User: My target is a DUF433 domain-containing protein from Planctomycetota. Where does my minibinder sit on it?

Target: MSAIAWPMIAIDAQGIAYVEGTRIKVIEIALDRIAHHWDVDEIRRQHPQLSLVQIHAALAYYYDNQSDCDRLIQARDQTAEALRRELENSQVQRKLR

Starting binder: SLSISELKFRFKRFKKELFATIKRLAEEIIANGGGDPELIEILKKHIKVFLILLKDDSDEEERRIAEKIYEEVVLKQ

Modelled complex:
């Protein structure tokens, strides 16, 4: 739980952090930096609508809220895997005919 | 459990494969003259999932293409 007010970061009703005024989640920027190993200039190039200040705000939020954000990253993967299986089941049912 | 990097790789691979599948389904529907309701429902579901994934891994060009396919292939008769 963060005690710091975060300008440029908006939290939705489900507790998901976004760069304020955009559809870009903080965890997307965190994954770009940490998992994809992009520096801030590459992140800016991939998200040209974001300013450097917004990217740094997202990363600062991530590091101050890392356990919650890492949990959300894991939940994102679990959701994607469930969706993948649902689509595969759809295709298998068609082929069984 | 998978590392953060492995989770990102798996997510990106799924998104890439799903986008390719959407384009193949659309081409198949167009090539068959449209109107196979089962193929249209399969395509619709794949596009909806892809748009969900785009909320977590943004790409404005992919969004535009997926939405255009939905409008032109799924919504048209």
């Amino acid at each position: 739980m963060s005690a710091i007010a975060w300008p440029m970061i908006a939290i939705d009703a489900q507790g998901i952090a976004y760069v304020e005024g955009t559809r870009i989640k903080v965890i997307e920027i965190a994954l770009d930096r940490i998992a994809h190993h992009w520096d801030v200039d590459e992140i800016r190039r991939q998200h040209p609508q974001l300013s450097l200040v917004q990217i740094h705000a997202a990363l600062a939020y991530y590091y101050d809220n890392q356990s919650d954000c890492d949990r959300l990253i894991q939940a994102r993967d679990q959701t994607a895997e469930a969706l993948r299986r649902e689509l595969e089941n759809s295709q298998v049912q068609r082929k069984l005919r | 459990s998978l590392s953060i990097s492995e989770l990102k790789f798996r997510f990106k691979r799924f998104k890439k494969e799903l986008f390719a599948t959407i384009k193949r389904l659309a081409e198949e529907i167009i090539a068959n003259g449209g109107g196979d309701p089962e193929l249209i429902e399969i395509l619709k579901k794949h596009i909806k999932v892809f748009l969900i994934l785009l909320k977590d891994d943004s790409d404005e060009e992919e969004r535009r293409i997926a939405e255009k396919i939905y409008e032109e292939v799924v919504l048209k008769q």

Model: It lies along the target's helical stretch from D70 to R94 and reaches a second patch, from R23 to H36. Structures and changes in binding here are all computed, not measured. Mutated residues are the binder's, and the partners they touch are the target's.

User: Is K8->H + F14->R + D56->L favourable for binding? K8 salt-bridges target D32 and touches L31, A35 and H36; F14 contacts A80, R84 and L87; D56 engages K25 and R76.

Model: Favourable, by prediction, so this becomes the running best. In a shifted pose, H8 hydrogen-bonds to H36 and R76, R14 pairs with E81, and L56 rests against R76 and T79. Histidine's two hydrogen bonds may help, but no mutation is isolated.

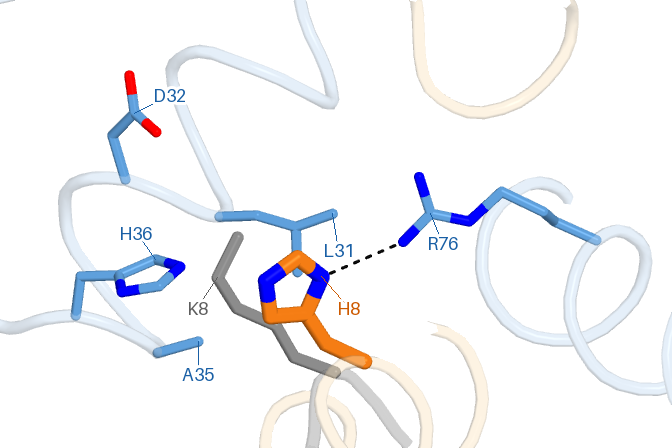
K8->H near target L31, D32, A35, H36 and R76, with the old side chain gray, the new orange and target residues blue. Here and below, any dashes link polar atoms that lie close in one sampled model; the text goes by what most predictions agree on, which may be fewer bonds.

User: Is E28->K + D57->Q worth synthesizing for tighter binding? Binder E28 grazes target L96, and D57 pairs with R76.

Model: Probably not; predicted binding looks unchanged, and the running best stands. K28 meets K95 and L96, while Q57 trades its salt bridge for contact with target E28. Gains and losses may cancel.

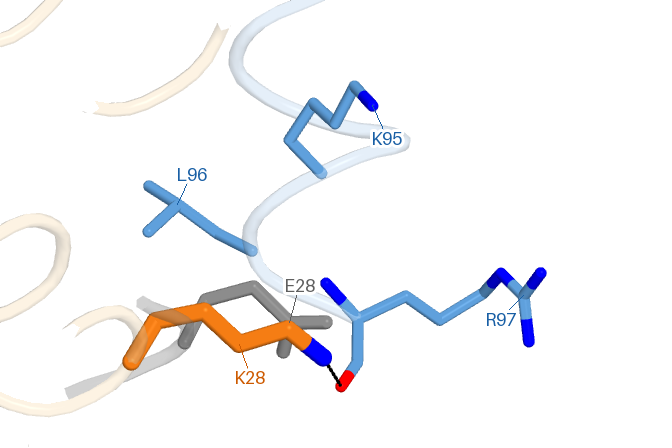
Binder E28->K near target K95, L96 and R97.

User: Does F9->L + H46->M improve binding? F9 lies against target A35 and H36, and H46 against L87 and V92.

Model: No, it is a predicted regression. L9 only brushes H36, and M46 keeps just L87. Losing both rings probably leaves less surface covered.

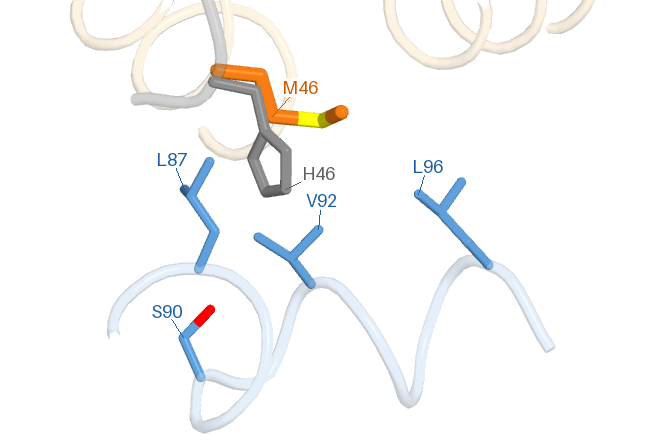
H46->M near target L87, S90, V92 and L96.

User: Is E38->D + L56->D favourable? E38 salt-bridges target K95, and L56 touches R76 and T79.

Model: Favourable in the model, and both carry forward. The pose shifts, D38 pairs with R97, and the restored D56 regains its salt bridge to K25. Short acids seem to suit these basic patches, though their shares are unknown.

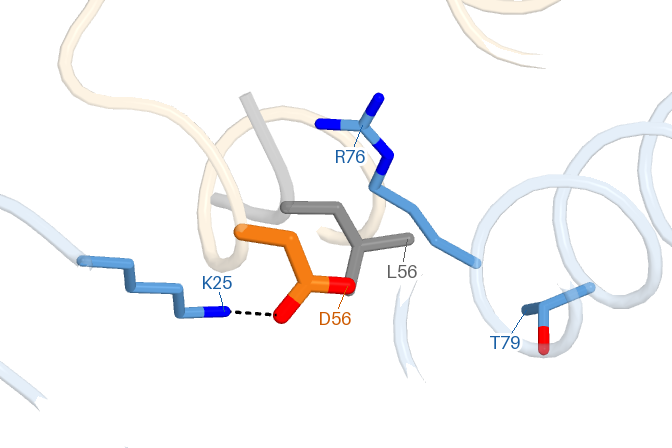
L56->D near target K25, R76 and T79.

User: Is I4->A + D38->A worth making? I4 sits against target D70 and I73, and D38 pairs with R97.

Model: No, it is expected to bind far worse, and no reliable pose emerges. Alanine removes hydrophobic bulk at one end of the interface and a charge at the other; either could be responsible.

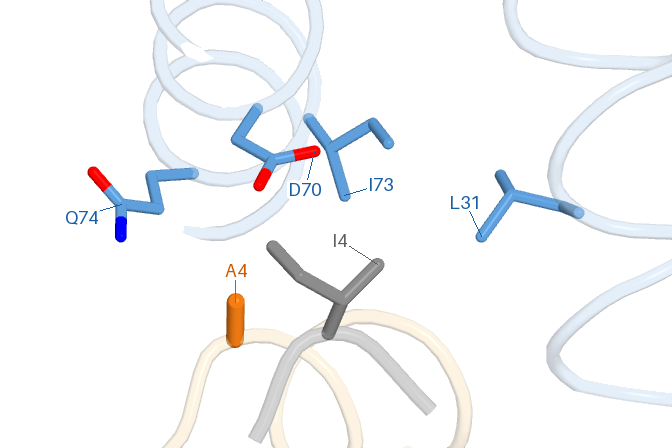
I4->A, overlaid on the earlier pose, near target L31, D70, I73 and Q74.

User: Is H8->Y + F11->N an improvement? H8 hydrogen-bonds to target H36 and R76, and F11 covers R76 and A80.

Model: No, predicted binding weakens. Y8 keeps the H36 bond but loses the one to R76, and small, polar N11 hardly reaches its partners. Both plausibly loosen the hold on R76.

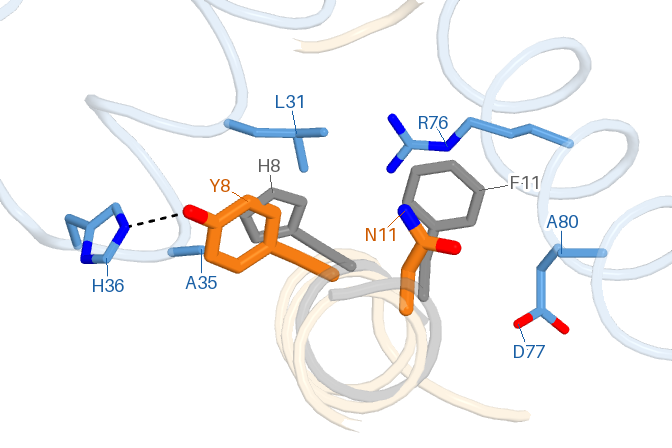
H8->Y + F11->N near target L31, A35, H36, R76, D77 and A80.

User: How does R14->F + L25->F affect binding? R14 pairs with target E81 but sits near the positive R84; L25 has no lasting contact.

Model: Favourably, by prediction, giving a new running best. F14 again covers A80, R84 and L87, while F25 just grazes Q91. Replacing charge repulsion with nonpolar packing is the likelier cause, though F25 may contribute.

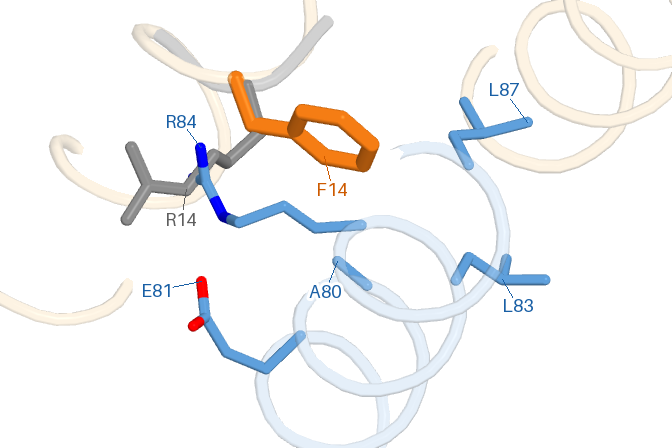
R14->F near target A80, E81, L83, R84 and L87.

User: Is F9->N + L39->V + K45->R worth synthesizing? F9 contacts target A35 and H36, L39 skims R94, and K45 leans on L87.

Model: No, the model suggests weaker binding. N9 loses contact, V39 still skims R94, and R45 leaves L87 to pair with E86. The new salt bridge apparently cannot repay the lost packing.

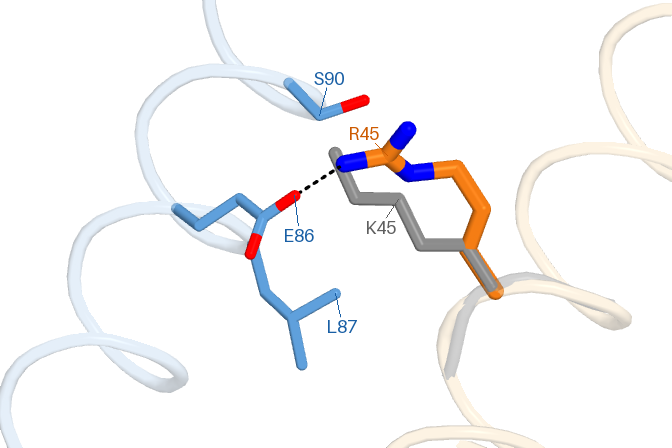
K45->R near target E86, L87 and S90.

User: Does D36->E + D38->N + I42->S improve things? D36 pairs with target R94, D38 with R97, and I42 presses against R94.

Model: No, it is a large predicted regression, with a different pose. E36 and N38 have no stable partners, and S42 only brushes target V53. Together they probably release the target's arginines.

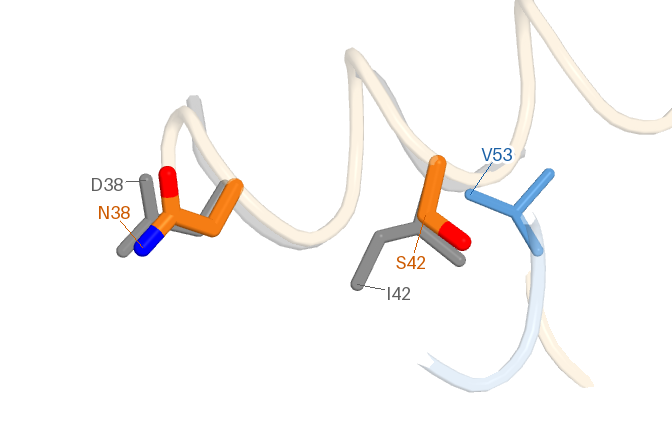
I42->S + D38->N near target V53, with the old binder overlaid on the new pose.

User: Is F14->L + K55->L + E60->S favourable? F14 covers target A80, R84 and L87, K55 grazes K25 and E28, and E60 pairs with R23.

Model: Unfavourable, as modelled. The pose shifts, L14 touches only A80 and E81, and S60 loses R23. L55 gains a backbone hydrogen bond to K25, seemingly too little compensation.

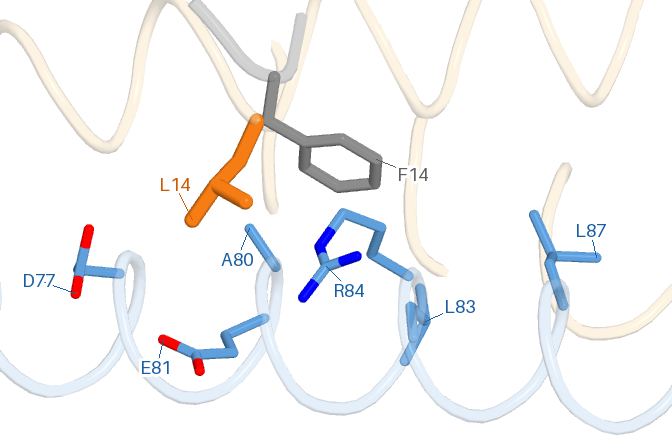
F14->L near target D77, A80, E81, L83, R84 and L87.

User: Would L7->I + R10->H be worth making? L7 contacts target Q74 and D77, and R10 salt-bridges D77 and E81.

Model: No, it is predicted to bind worse. I7 keeps only D77, and H10 has no steady partner. Histidine, shorter and mostly uncharged, is probably a poor match for the two acids.

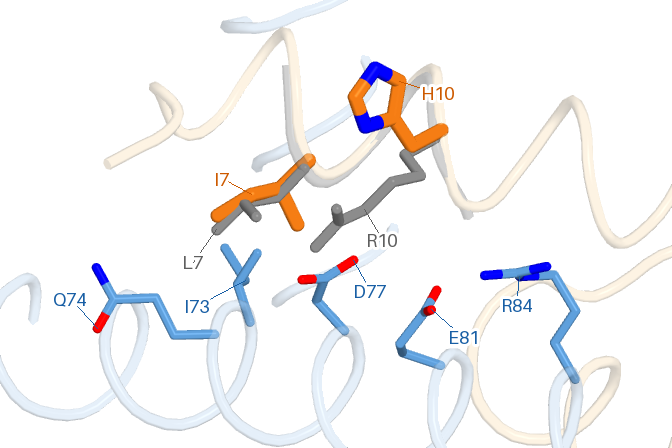
L7->I + R10->H near target I73, Q74, D77, E81 and R84.

User: Is F11->E + V49->W an improvement? F11 lies on target R76 and A80, and V49 on L83 and L87.

Model: No, computed binding is far worse. E11 salt-bridges R76 but leaves A80, while binder H8 and D56 lose their hydrogen bonds to R76. W49 keeps both leucines. The acid may disrupt the network around R76, or tryptophan may be too bulky.

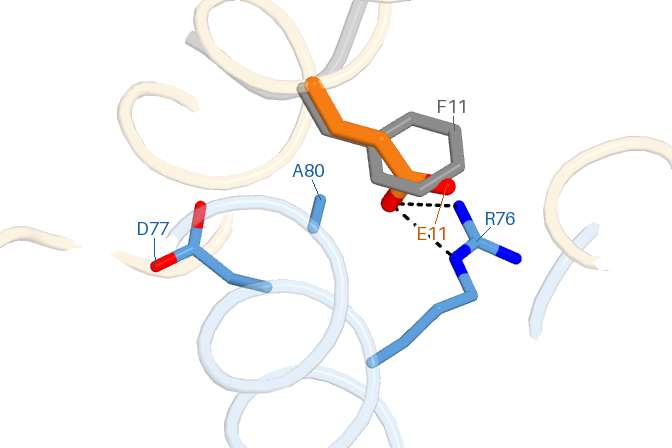
F11->E near target R76, D77 and A80.

User: Is L7->I + F14->Y + R63->M favourable? L7 touches target Q74 and D77, F14 spans A80, R84 and L87, and R63 rests against the like-charged R23.

Model: Unfavourable, by prediction. I7 adds I73, but M63 loses contact, and both Y14 and binder L18 miss L87. Tyrosine's hydroxyl may fit this nonpolar patch poorly.

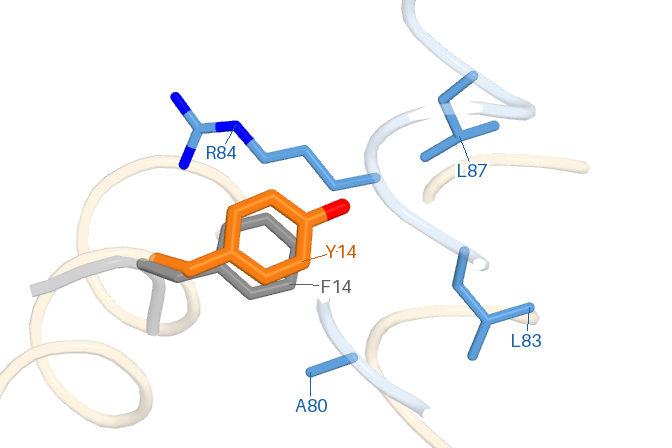
F14->Y near target A80, L83, R84 and L87.

User: Is R10->W + L53->A worth synthesizing? R10 pairs with target D77 and E81, and L53 touches A80.

Model: No, weaker binding is expected. W10 rests on A80 and E81 without salt bridges, and A53 merely grazes L83. Lost charge pairing and thinner packing could both matter.

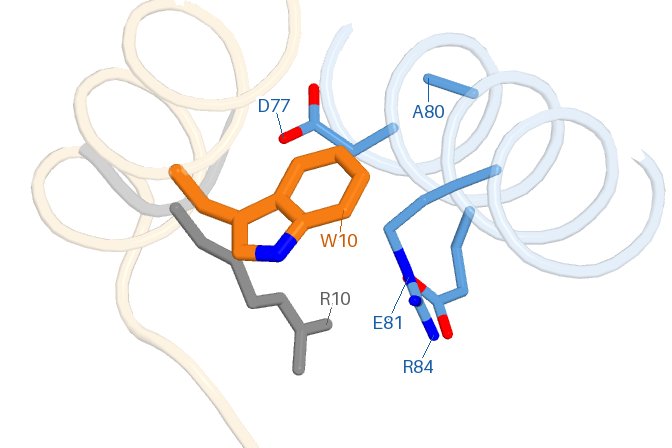
R10->W near target D77, A80, E81 and R84.

User: Does L7->H + D38->E improve binding? L7 contacts target Q74 and D77, and D38 pairs with R97.

Model: No, it is predicted to be neither better nor worse, so neither is kept. H7 retains both partners and hydrogen-bonds to D77, and E38 still pairs with R97. Preserving those roles may offset contacts lost elsewhere.

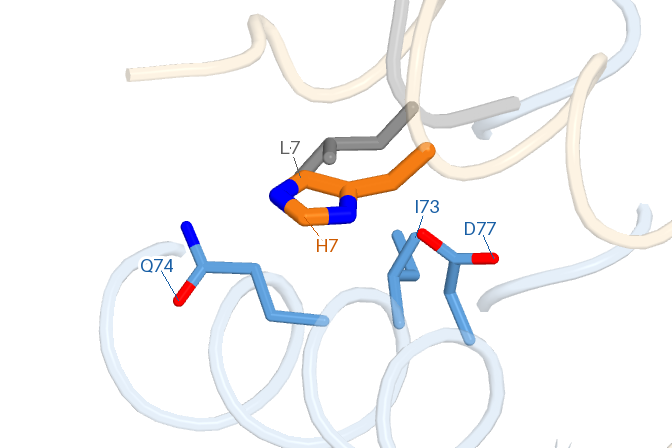
L7->H near target I73, Q74 and D77.

User: Is R10->I + H46->V favourable? R10 engages target D77 and E81; H46 touches L87 and hydrogen-bonds to Q91.

Model: Strongly unfavourable in the prediction, which finds no convincing pose. Neither new side chain can make the old polar bonds, and both are beta-branched, which may strain their helices.

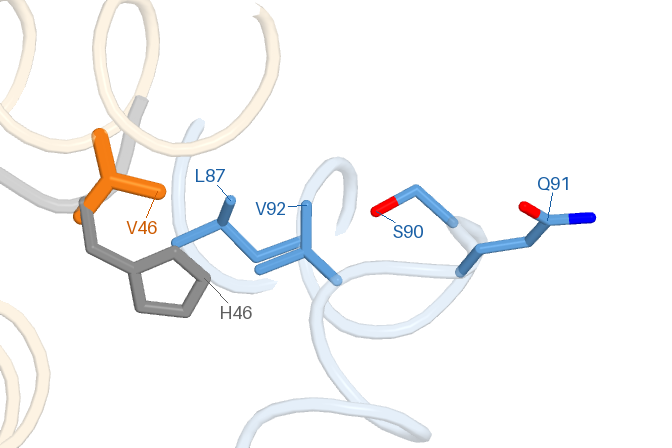
H46->V near target L87, S90, Q91 and V92.

User: Is F9->S + R10->H + F14->M worth making? F9 covers target A35 and H36, R10 pairs with D77 and E81, and F14 spans A80, R84 and L87.

Model: No, predicted binding falls. S9 loses contact, H10 offers one hydrogen bond to D77 in place of two salt bridges, and M14 swaps L87 for E81. Any of these could contribute.

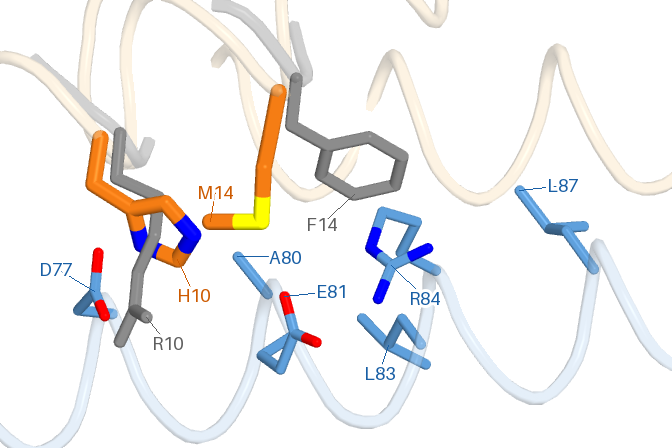
F14->M + R10->H near target D77, A80, E81, L83, R84 and L87.

User: Which candidate is best overall?

Model: The one carrying K8->H + L25->F + E38->D, with F14 and D56 restored. It is predicted to bind far better than the start, with a confidently modelled interface.

Final binder: SLSISELHFRFKRFKKELFATIKRFAEEIIANGGGDPDLIEILKKHIKVFLILLKDDSDEEERRIAEKIYEEVVLKQ

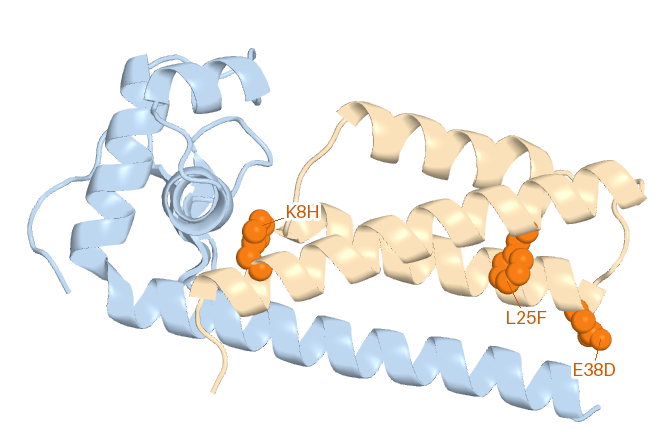
The final complex, with the target pale blue, the binder pale orange and side chains differing from the start as orange spheres.

User: What does this target want from a binder?

Model: The predictions favour a nonpolar centre supported by matched charges, although every candidate combines mutations, so individual roles are inferred. Binder F11, F14, V49 and L53 cover the target's A80, L83 and L87 region, while F9 covers A35 and H36, and I4 meets I73. Histidines suit binder positions 8 and 46, hydrogen-bonding to target H36, R76 and Q91.

Arginine is favoured at binder position 10, facing target D77 and E81. Acids fit at 36, 38, 56 and 60, facing target R94, R97, K25 and R23. Position 38 appears to accept either acid, and position 7 tolerates histidine.

The predictions argue against replacing the phenylalanines at 9, 11 and 14, removing the charge at 10 or 38, or trading nonpolar packing for a new salt bridge.